Engineer: How can a nanobody grip a patch of beta strands and loops where hydrophobic side chains and exposed backbone lie among charges of both signs? The target is a T9SS type A sorting domain-containing protein from Lewinellaceae, possibly a single domain of it.

Target sequence: MNVFPNPSDGRLNLVFPEGFEGGYLVRDLQGREIHKSGIISGSGPFEADLQELRSGVYFIQAVDEVTGKAYSAKFLIK

Starting nanobody: QVQLQESGGGLVQAGGSLRLSCAASGSTLSTYIIGWYRQAPGKEREQVAGINRGGGTYYADSVKGRFTISRDNDTVYLQMNSLKPEDTAVYYCAAYLIRRGRRGGFDDYWGQGTQVTVSS

This is the structural model for those sequences.
Amino acid sequence: MNVFPNPSDGRLNLVFPEGFEGGYLVRDLQGREIHKSGIISGSGPFEADLQELRSGVYFIQAVDEVTGKAYSAKFLIK
Amino acid sequence: QVQLQESGGGLVQAGGSLRLSCAASGSTLSTYIIGWYRQAPGKEREQVAGINRGGGTYYADSVKGRFTISRDNDTVYLQMNSLKPEDTAVYYCAAYLIRRGRRGGFDDYWGQGTQVTVSS
């Protein structure tokens, strides 16, 4: 899973491995859930609009329901 | 709400085996994607295994061939064979539910962890 741009102004692109079917969740440094997806399919790129978030470090976790593999990334919103 | 509890951790000599269990209170696990994770002191948490709702599995390269994830309706297991000191960690189970549709979402639930210690 690739997340760009990083740093971001709050607009993100997510690219997953080919054949991905699953969802993702964004958390802040305190572990609070601040955004979650529905089902997404394919490698992308998928856009996420997080412009309402304050500047800071955030974490994204994704799970592929076809394989059971999870992905994680850290990104910065300026 | 789903509450997860891991069990089956303990102290074992290198080359030995342990079987971890993950059970839910208030629900069954049959509709969830399940992952096993571990975190050693000073290291980031890593996924070692996963199982989808249909029984498809994932393993990290570091444990492939030694660990086996399996499930029944209520419980998910991690069979750990040929254990090495490098496998020493707190092991966590996680349950994921990804719902379809406009009101769909991604929910995750985590257990509190069970210690596995492998002595040389």

Analyst: All structures and binding effects discussed here are predicted, and none is measured. Numbering runs sequentially along each chain, with no antibody scheme. Every change is in the binder, and each mutant is compared with the parent sequence, the best design so far.

Engineer: Does the nanobody bind the target better with Y96N, in CDR3?

Analyst: No, predicted binding is about the same, so Y96 stays. Asparagine gives up the tyrosine's hydrogen bond to target Q61 but still rests against target V63. New packing elsewhere, including binder Y37 against target A70, may compensate.

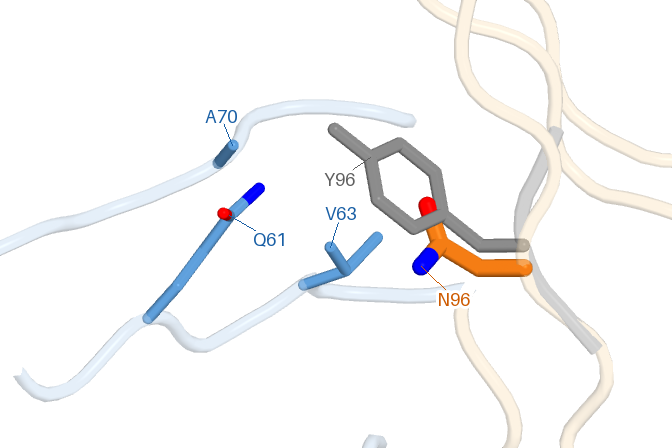
Y96N near target Q61, V63 and A70, with the old side chain gray, the new one orange and target residues blue. Each close-up shows one of several predicted models, with close polar atoms joined by dashes; some don't hold up in repeat predictions, and the text doesn't count them.

Engineer: Do Y96L and D107N, both in CDR3, give better affinity than the parent sequence has?

Analyst: No, far poorer predicted affinity. Leucine cannot hydrogen-bond to target Q61, and asparagine cannot keep the aspartate's salt bridge with target K36. The mutant has no reliable placement on the target, however, so the cause is uncertain.

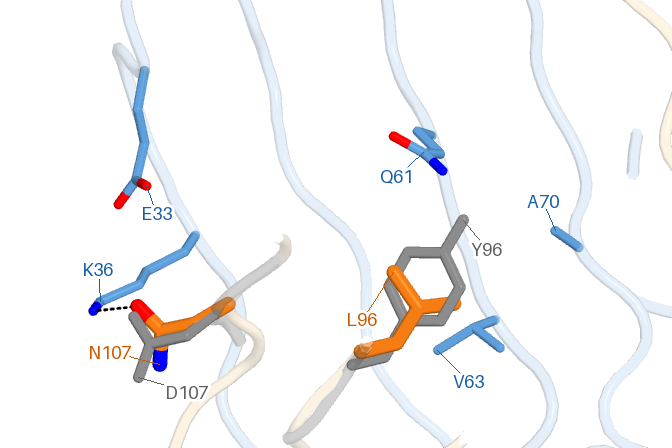
Y96L and D107N with target E33, K36, Q61, V63 and A70.

Engineer: Would the CDR3 mutant R99F be preferred for engaging the target?

Analyst: Yes, it is predicted to bind better and becomes the parent sequence. Both side chains only graze target I39, so the benefit looks indirect. Binder Y58 gains a backbone hydrogen bond with target T67, and binder I33 and I98 add packing, although other contacts go, including the bond from binder Y96 to target Q61.

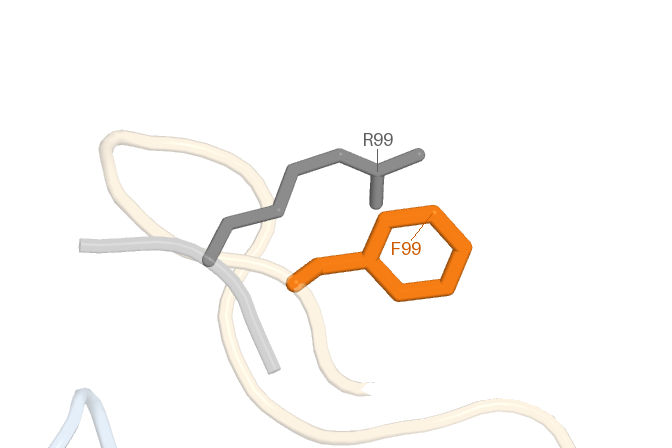
R99F, with no target residue near enough to draw.

Engineer: Is binding better with I33L in CDR1 and Y58S in CDR2?

Analyst: No, it is predicted to be far worse. In the parent sequence, I33 fits against target V63, E65 and G68, while Y58 lies against target K69. Altered branching or the missing ring could spoil that fit, but no dependable bound structure emerges to tell which.

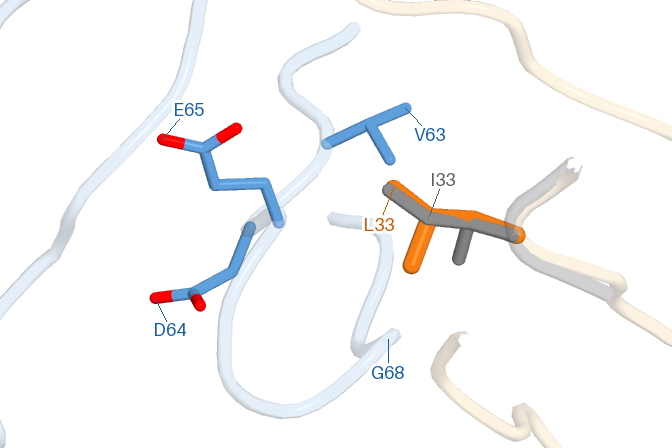
I33L beside target V63, D64, E65 and G68.

Engineer: Do F99K and G101S in CDR3 improve affinity?

Analyst: Yes, computed affinity is better, and both carry forward. Lysine, like phenylalanine, only skims target I39, while serine brings position 101 into light contact with target S37, G38 and I39. Binder R102 and G104 gain backbone hydrogen bonds with target G38 and S37, respectively. The pair may help CDR3 settle along that loop.

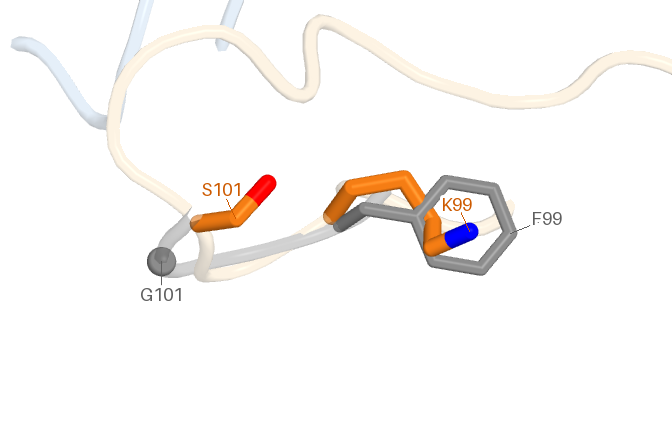
G101S and F99K, with no target residue close enough to show.

Engineer: Would a mutant with G56S and Y58H in CDR2, plus Y96W and F106Y in CDR3, be preferred?

Analyst: No, the parent sequence is predicted to bind far better. Its F106 covers target G23, Y24, L25, Q61, A62 and V63, whereas tyrosine keeps only G23 and V63. Tryptophan at 96 trades target A70 for Q61, histidine still meets target K69, and serine makes only glancing contact. An added hydroxyl may suit this largely nonpolar patch poorly, but no change is isolated.

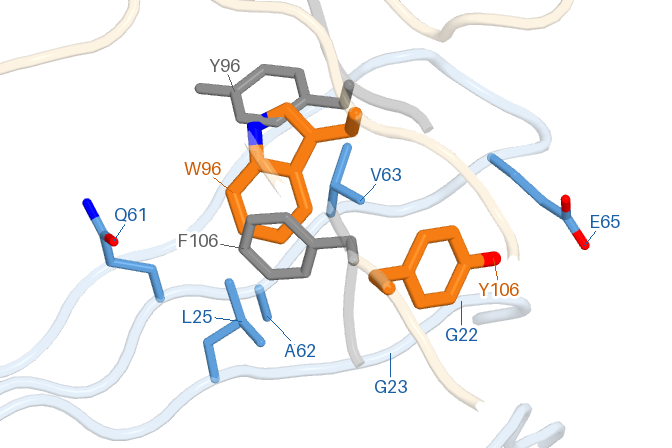
F106Y and Y96W among target residues including G23, L25, Q61 and V63.

Engineer: Does the nanobody bind better with I98V and G104L in CDR3?

Analyst: No, far worse in the prediction. The shorter valine keeps target E65 but loses G22. Leucine leans on target S37 and G38 in place of the glycine's backbone bond to S37, and binder R102 loses its bond too. Added packing apparently fails to offset these losses.

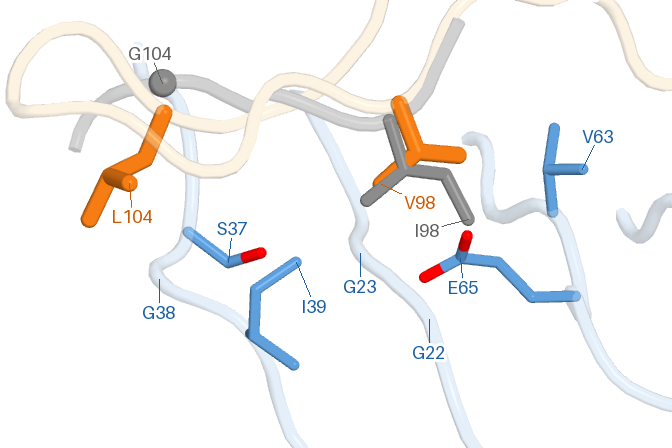
I98V and G104L with target residues including G22, S37, G38 and E65.

Engineer: Does R103N, in CDR3, give better affinity?

Analyst: No, about equal predicted affinity, so the parent sequence stands. Either residue merely brushes target K36, S37 and G38, which suggests that the arginine's charge contributes little.

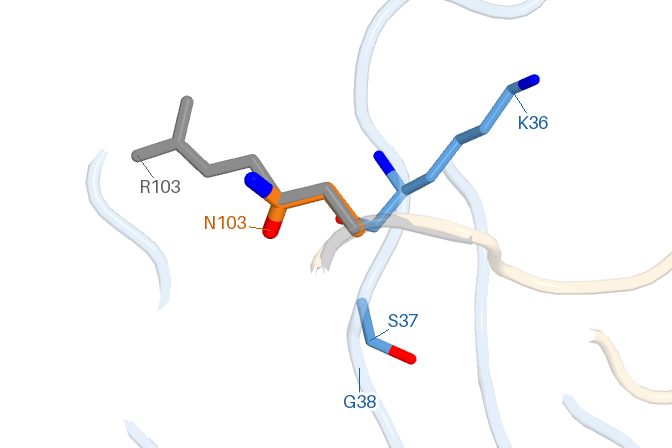
R103N beside target K36, S37 and G38.

Engineer: Would I98T with R100M, both in CDR3, be preferred?

Analyst: No, the parent sequence has far better modelled binding. Threonine gains a hydrogen bond to target E65 but leaves G22. Methionine makes no lasting contact, whereas arginine both lies against target I39 and forms a salt bridge with E65. Losing that double role plausibly hurts, though the threonine may share the blame.

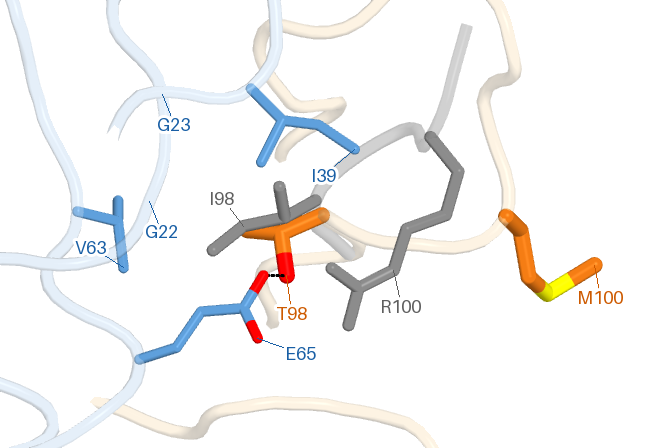
I98T and R100M with target G22, G23, I39, V63 and E65.

Engineer: Is binding better with R102L and R103L in CDR3?

Analyst: No, it is computed to be far worse. Position 102 loses its backbone bond to target G38, position 103 stays peripheral, and binder G104 lets go of target S37. Leucine has the same backbone groups as arginine, so the hydrophobic pair probably alters how the loop sits.

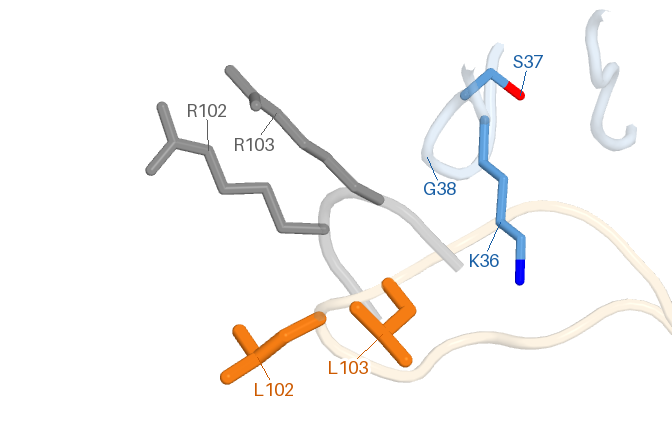
R103L and R102L near target K36, S37 and G38.

Engineer: Does D108E, toward the end of CDR3, improve affinity?

Analyst: No, predicted affinity is far poorer. Aspartate forms a salt bridge with target R27, despite the like charge of target E33 nearby. Glutamate instead hydrogen-bonds to target Q61, and the bond between binder G104 and target S37 disappears. With charge unchanged, the extra methylene seems to upset the geometry.

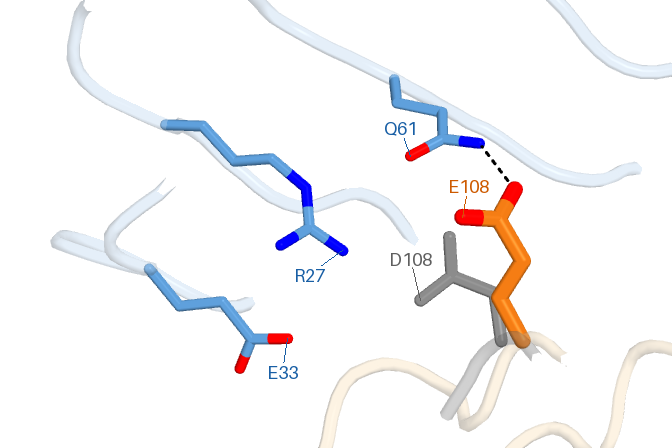
D108E with target R27, E33 and Q61.

Engineer: Would the CDR2 mutant N52S be preferred?

Analyst: No, the parent sequence is expected to bind better. Asparagine hydrogen-bonds to the backbone of target E65 and V66. Serine keeps the bond and packing at V66 but appears too short to reach E65 as well.

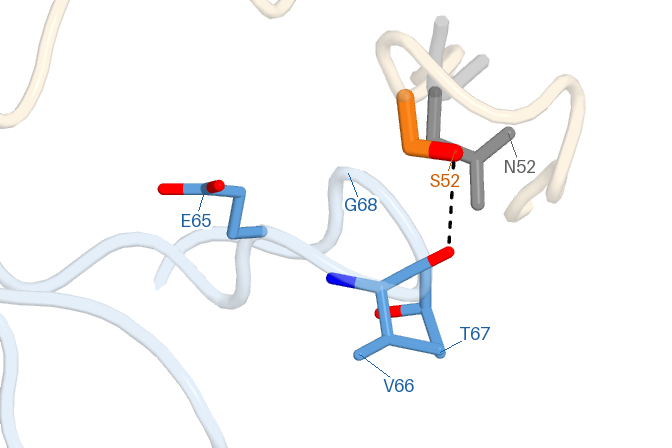
N52S beside target E65, V66, T67 and G68.

Engineer: Does the nanobody bind better with G56K in CDR2?

Analyst: No, predicted binding is far worse. Both residues hardly meet the target around T67, so direct contacts explain little. Binder I33, N52 and Y96 lose packing against target G68, V66 and A70, respectively, suggesting that replacing glycine shifts the wider fit.

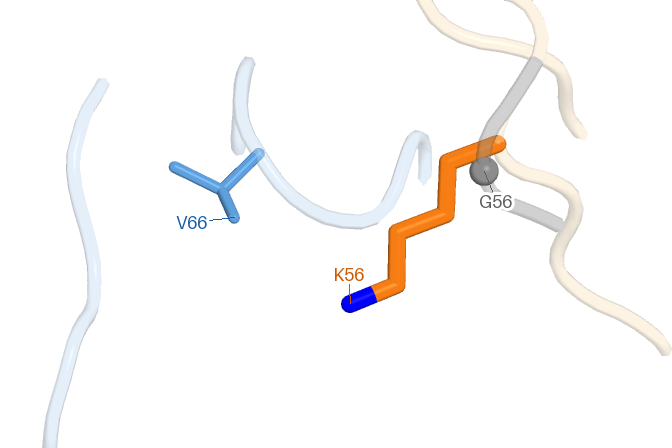
G56K near target V66.

Engineer: Do G104S and F106L in CDR3 give better affinity?

Analyst: No, far poorer computed affinity. Serine lacks the glycine's backbone bond to target S37. Leucine retains target G23, Y24, L25 and V63 but misses Q61 and A62, which the broader ring reaches. Either loss could matter.

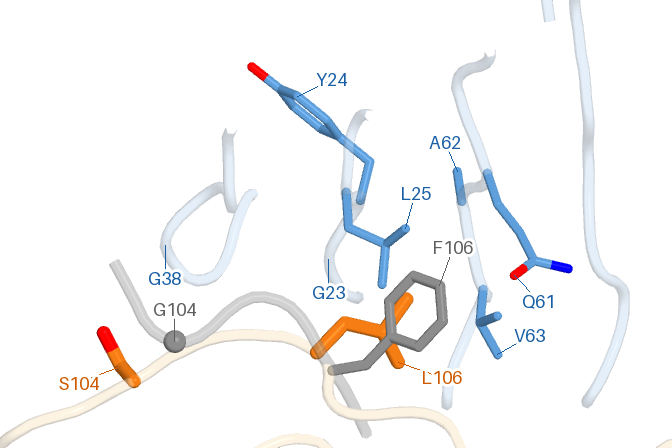
F106L and G104S with target residues including L25, G38, Q61 and A62.

Engineer: Would a CDR3 mutant combining S101G, R102S, R103D and D108E be preferred?

Analyst: No, the parent sequence is predicted to bind far better. Binder D103 gains a backbone hydrogen bond with target K36, but positions 101 and 102 disengage, and the bonds to target S37 and G38 vanish. Binder E108 again swaps target R27 for Q61, and since that change is harmful alone, it may explain much of the drop.

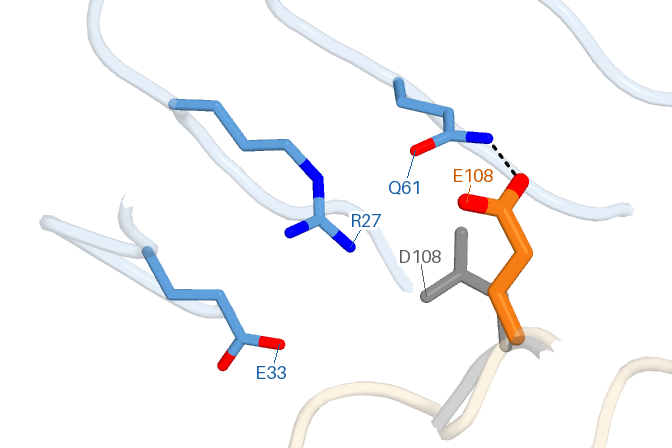
D108E in the combined mutant, with target R27, E33 and Q61.

Engineer: Is binding better with T31R in CDR1, N52S and G54D in CDR2, and R103N in CDR3?

Analyst: Yes, it is predicted to be better, and this becomes the parent sequence. The contacts do not explain why. Positions 31 and 54 have no stable target contact before or after, position 103 stays marginal, and serine again loses the bond to target E65. Alone, N52S is unfavorable and R103N neutral, so the gain may come from the new charges acting indirectly or from the combination.

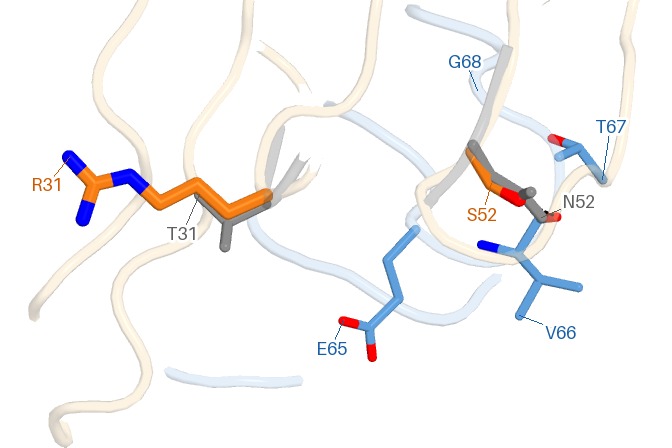
N52S and T31R with target E65, V66, T67 and G68.

Engineer: Do I51R in CDR2 and G105D in CDR3 improve affinity?

Analyst: No, modelled affinity is far poorer. Position 51 remains at the fringe of target T67 and G68. Aspartate loses the glycine's backbone bond to target S37, and neighboring binder G104 loses its own. This stretch may need glycine's flexibility, although the arginine could also contribute.

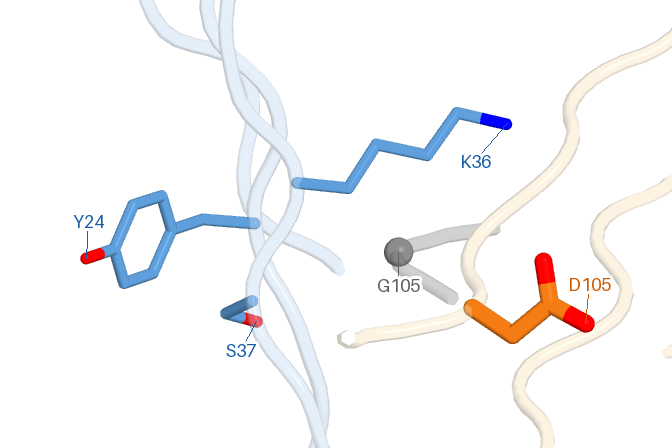
G105D near target Y24, K36 and S37.

Engineer: Would Y96F, K99R, N103Y and D108E together in CDR3 be preferred?

Analyst: No, the parent sequence is expected to bind far better. Phenylalanine keeps target V63, tyrosine only grazes target K36, and arginine pairs with target E33 while approaching the positive K36. Glutamate preserves the bridge to target R27 here, yet binder G104 loses its bond to target S37, as in every D108E mutant. Keeping the bridge is apparently not enough.

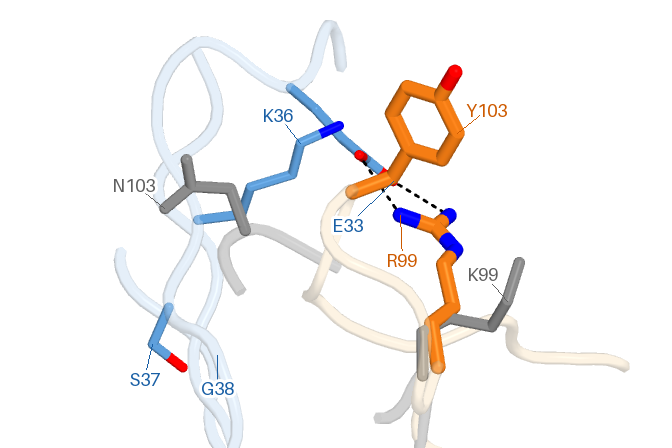
K99R and N103Y with target E33, K36, S37 and G38.

Engineer: Does the nanobody bind better with G104A in CDR3?

Analyst: No, predicted binding is worse, so glycine stays. The backbone bond to target S37 survives, leaving no lost contact to blame. Even a methyl group may strain a conformation that glycine adopts easily.

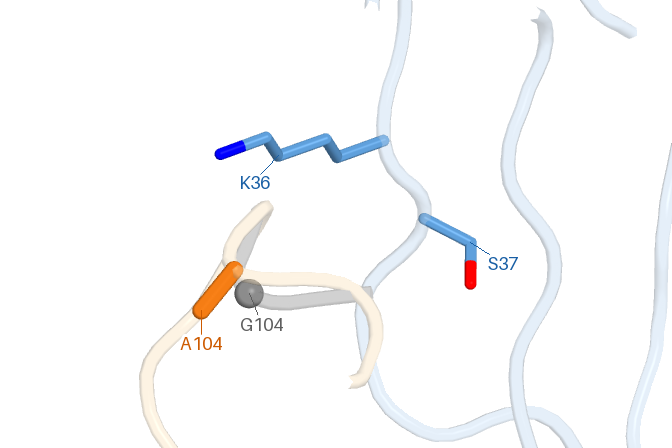
G104A beside target K36 and S37.

Engineer: Which design comes out best overall?

Analyst: The one that differs from the start by T31R, N52S, G54D, R99K, G101S and R103N. It is predicted to bind far better than the starting nanobody, and its interface is modelled with confidence.

Final sequence: QVQLQESGGGLVQAGGSLRLSCAASGSTLSRYIIGWYRQAPGKEREQVAGISRDGGTYYADSVKGRFTISRDNDTVYLQMNSLKPEDTAVYYCAAYLIKRSRNGGFDDYWGQGTQVTVSS

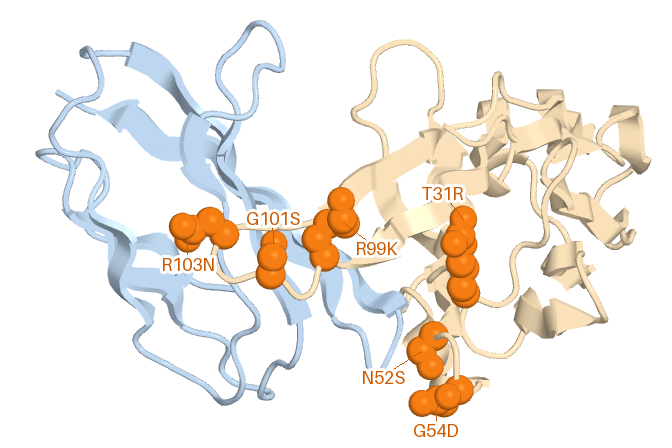
The whole final complex, with the target pale blue, the binder pale orange and side chains that differ from the start as orange spheres.

Engineer: What does this target want from a binder?

Analyst: The predictions favor nonpolar packing on the strands, with phenylalanine at binder 106 and support from binder I33, Y96 and I98, though position 96 tolerates asparagine in the starting design. Binder Q47, S52 and Y58 supply hydrogen bonds to the target backbone between V66 and A70. For charge pairing, they favor arginine at binder 100 facing target E65 and the short aspartate at 108 facing target R27.

They also favor a CDR3 whose backbone lies along target S37 and G38, through binder R102, G104 and G105. The improvements involve mostly peripheral positions, so the rim looks like the place to explore. Avoid replacing the binder's glycines at 56 and 104 or lengthening D108. On the less direct evidence of combined changes, also avoid replacing G105, putting leucines at 102 and 103, or disturbing I33, Y58, I98, R100 and F106.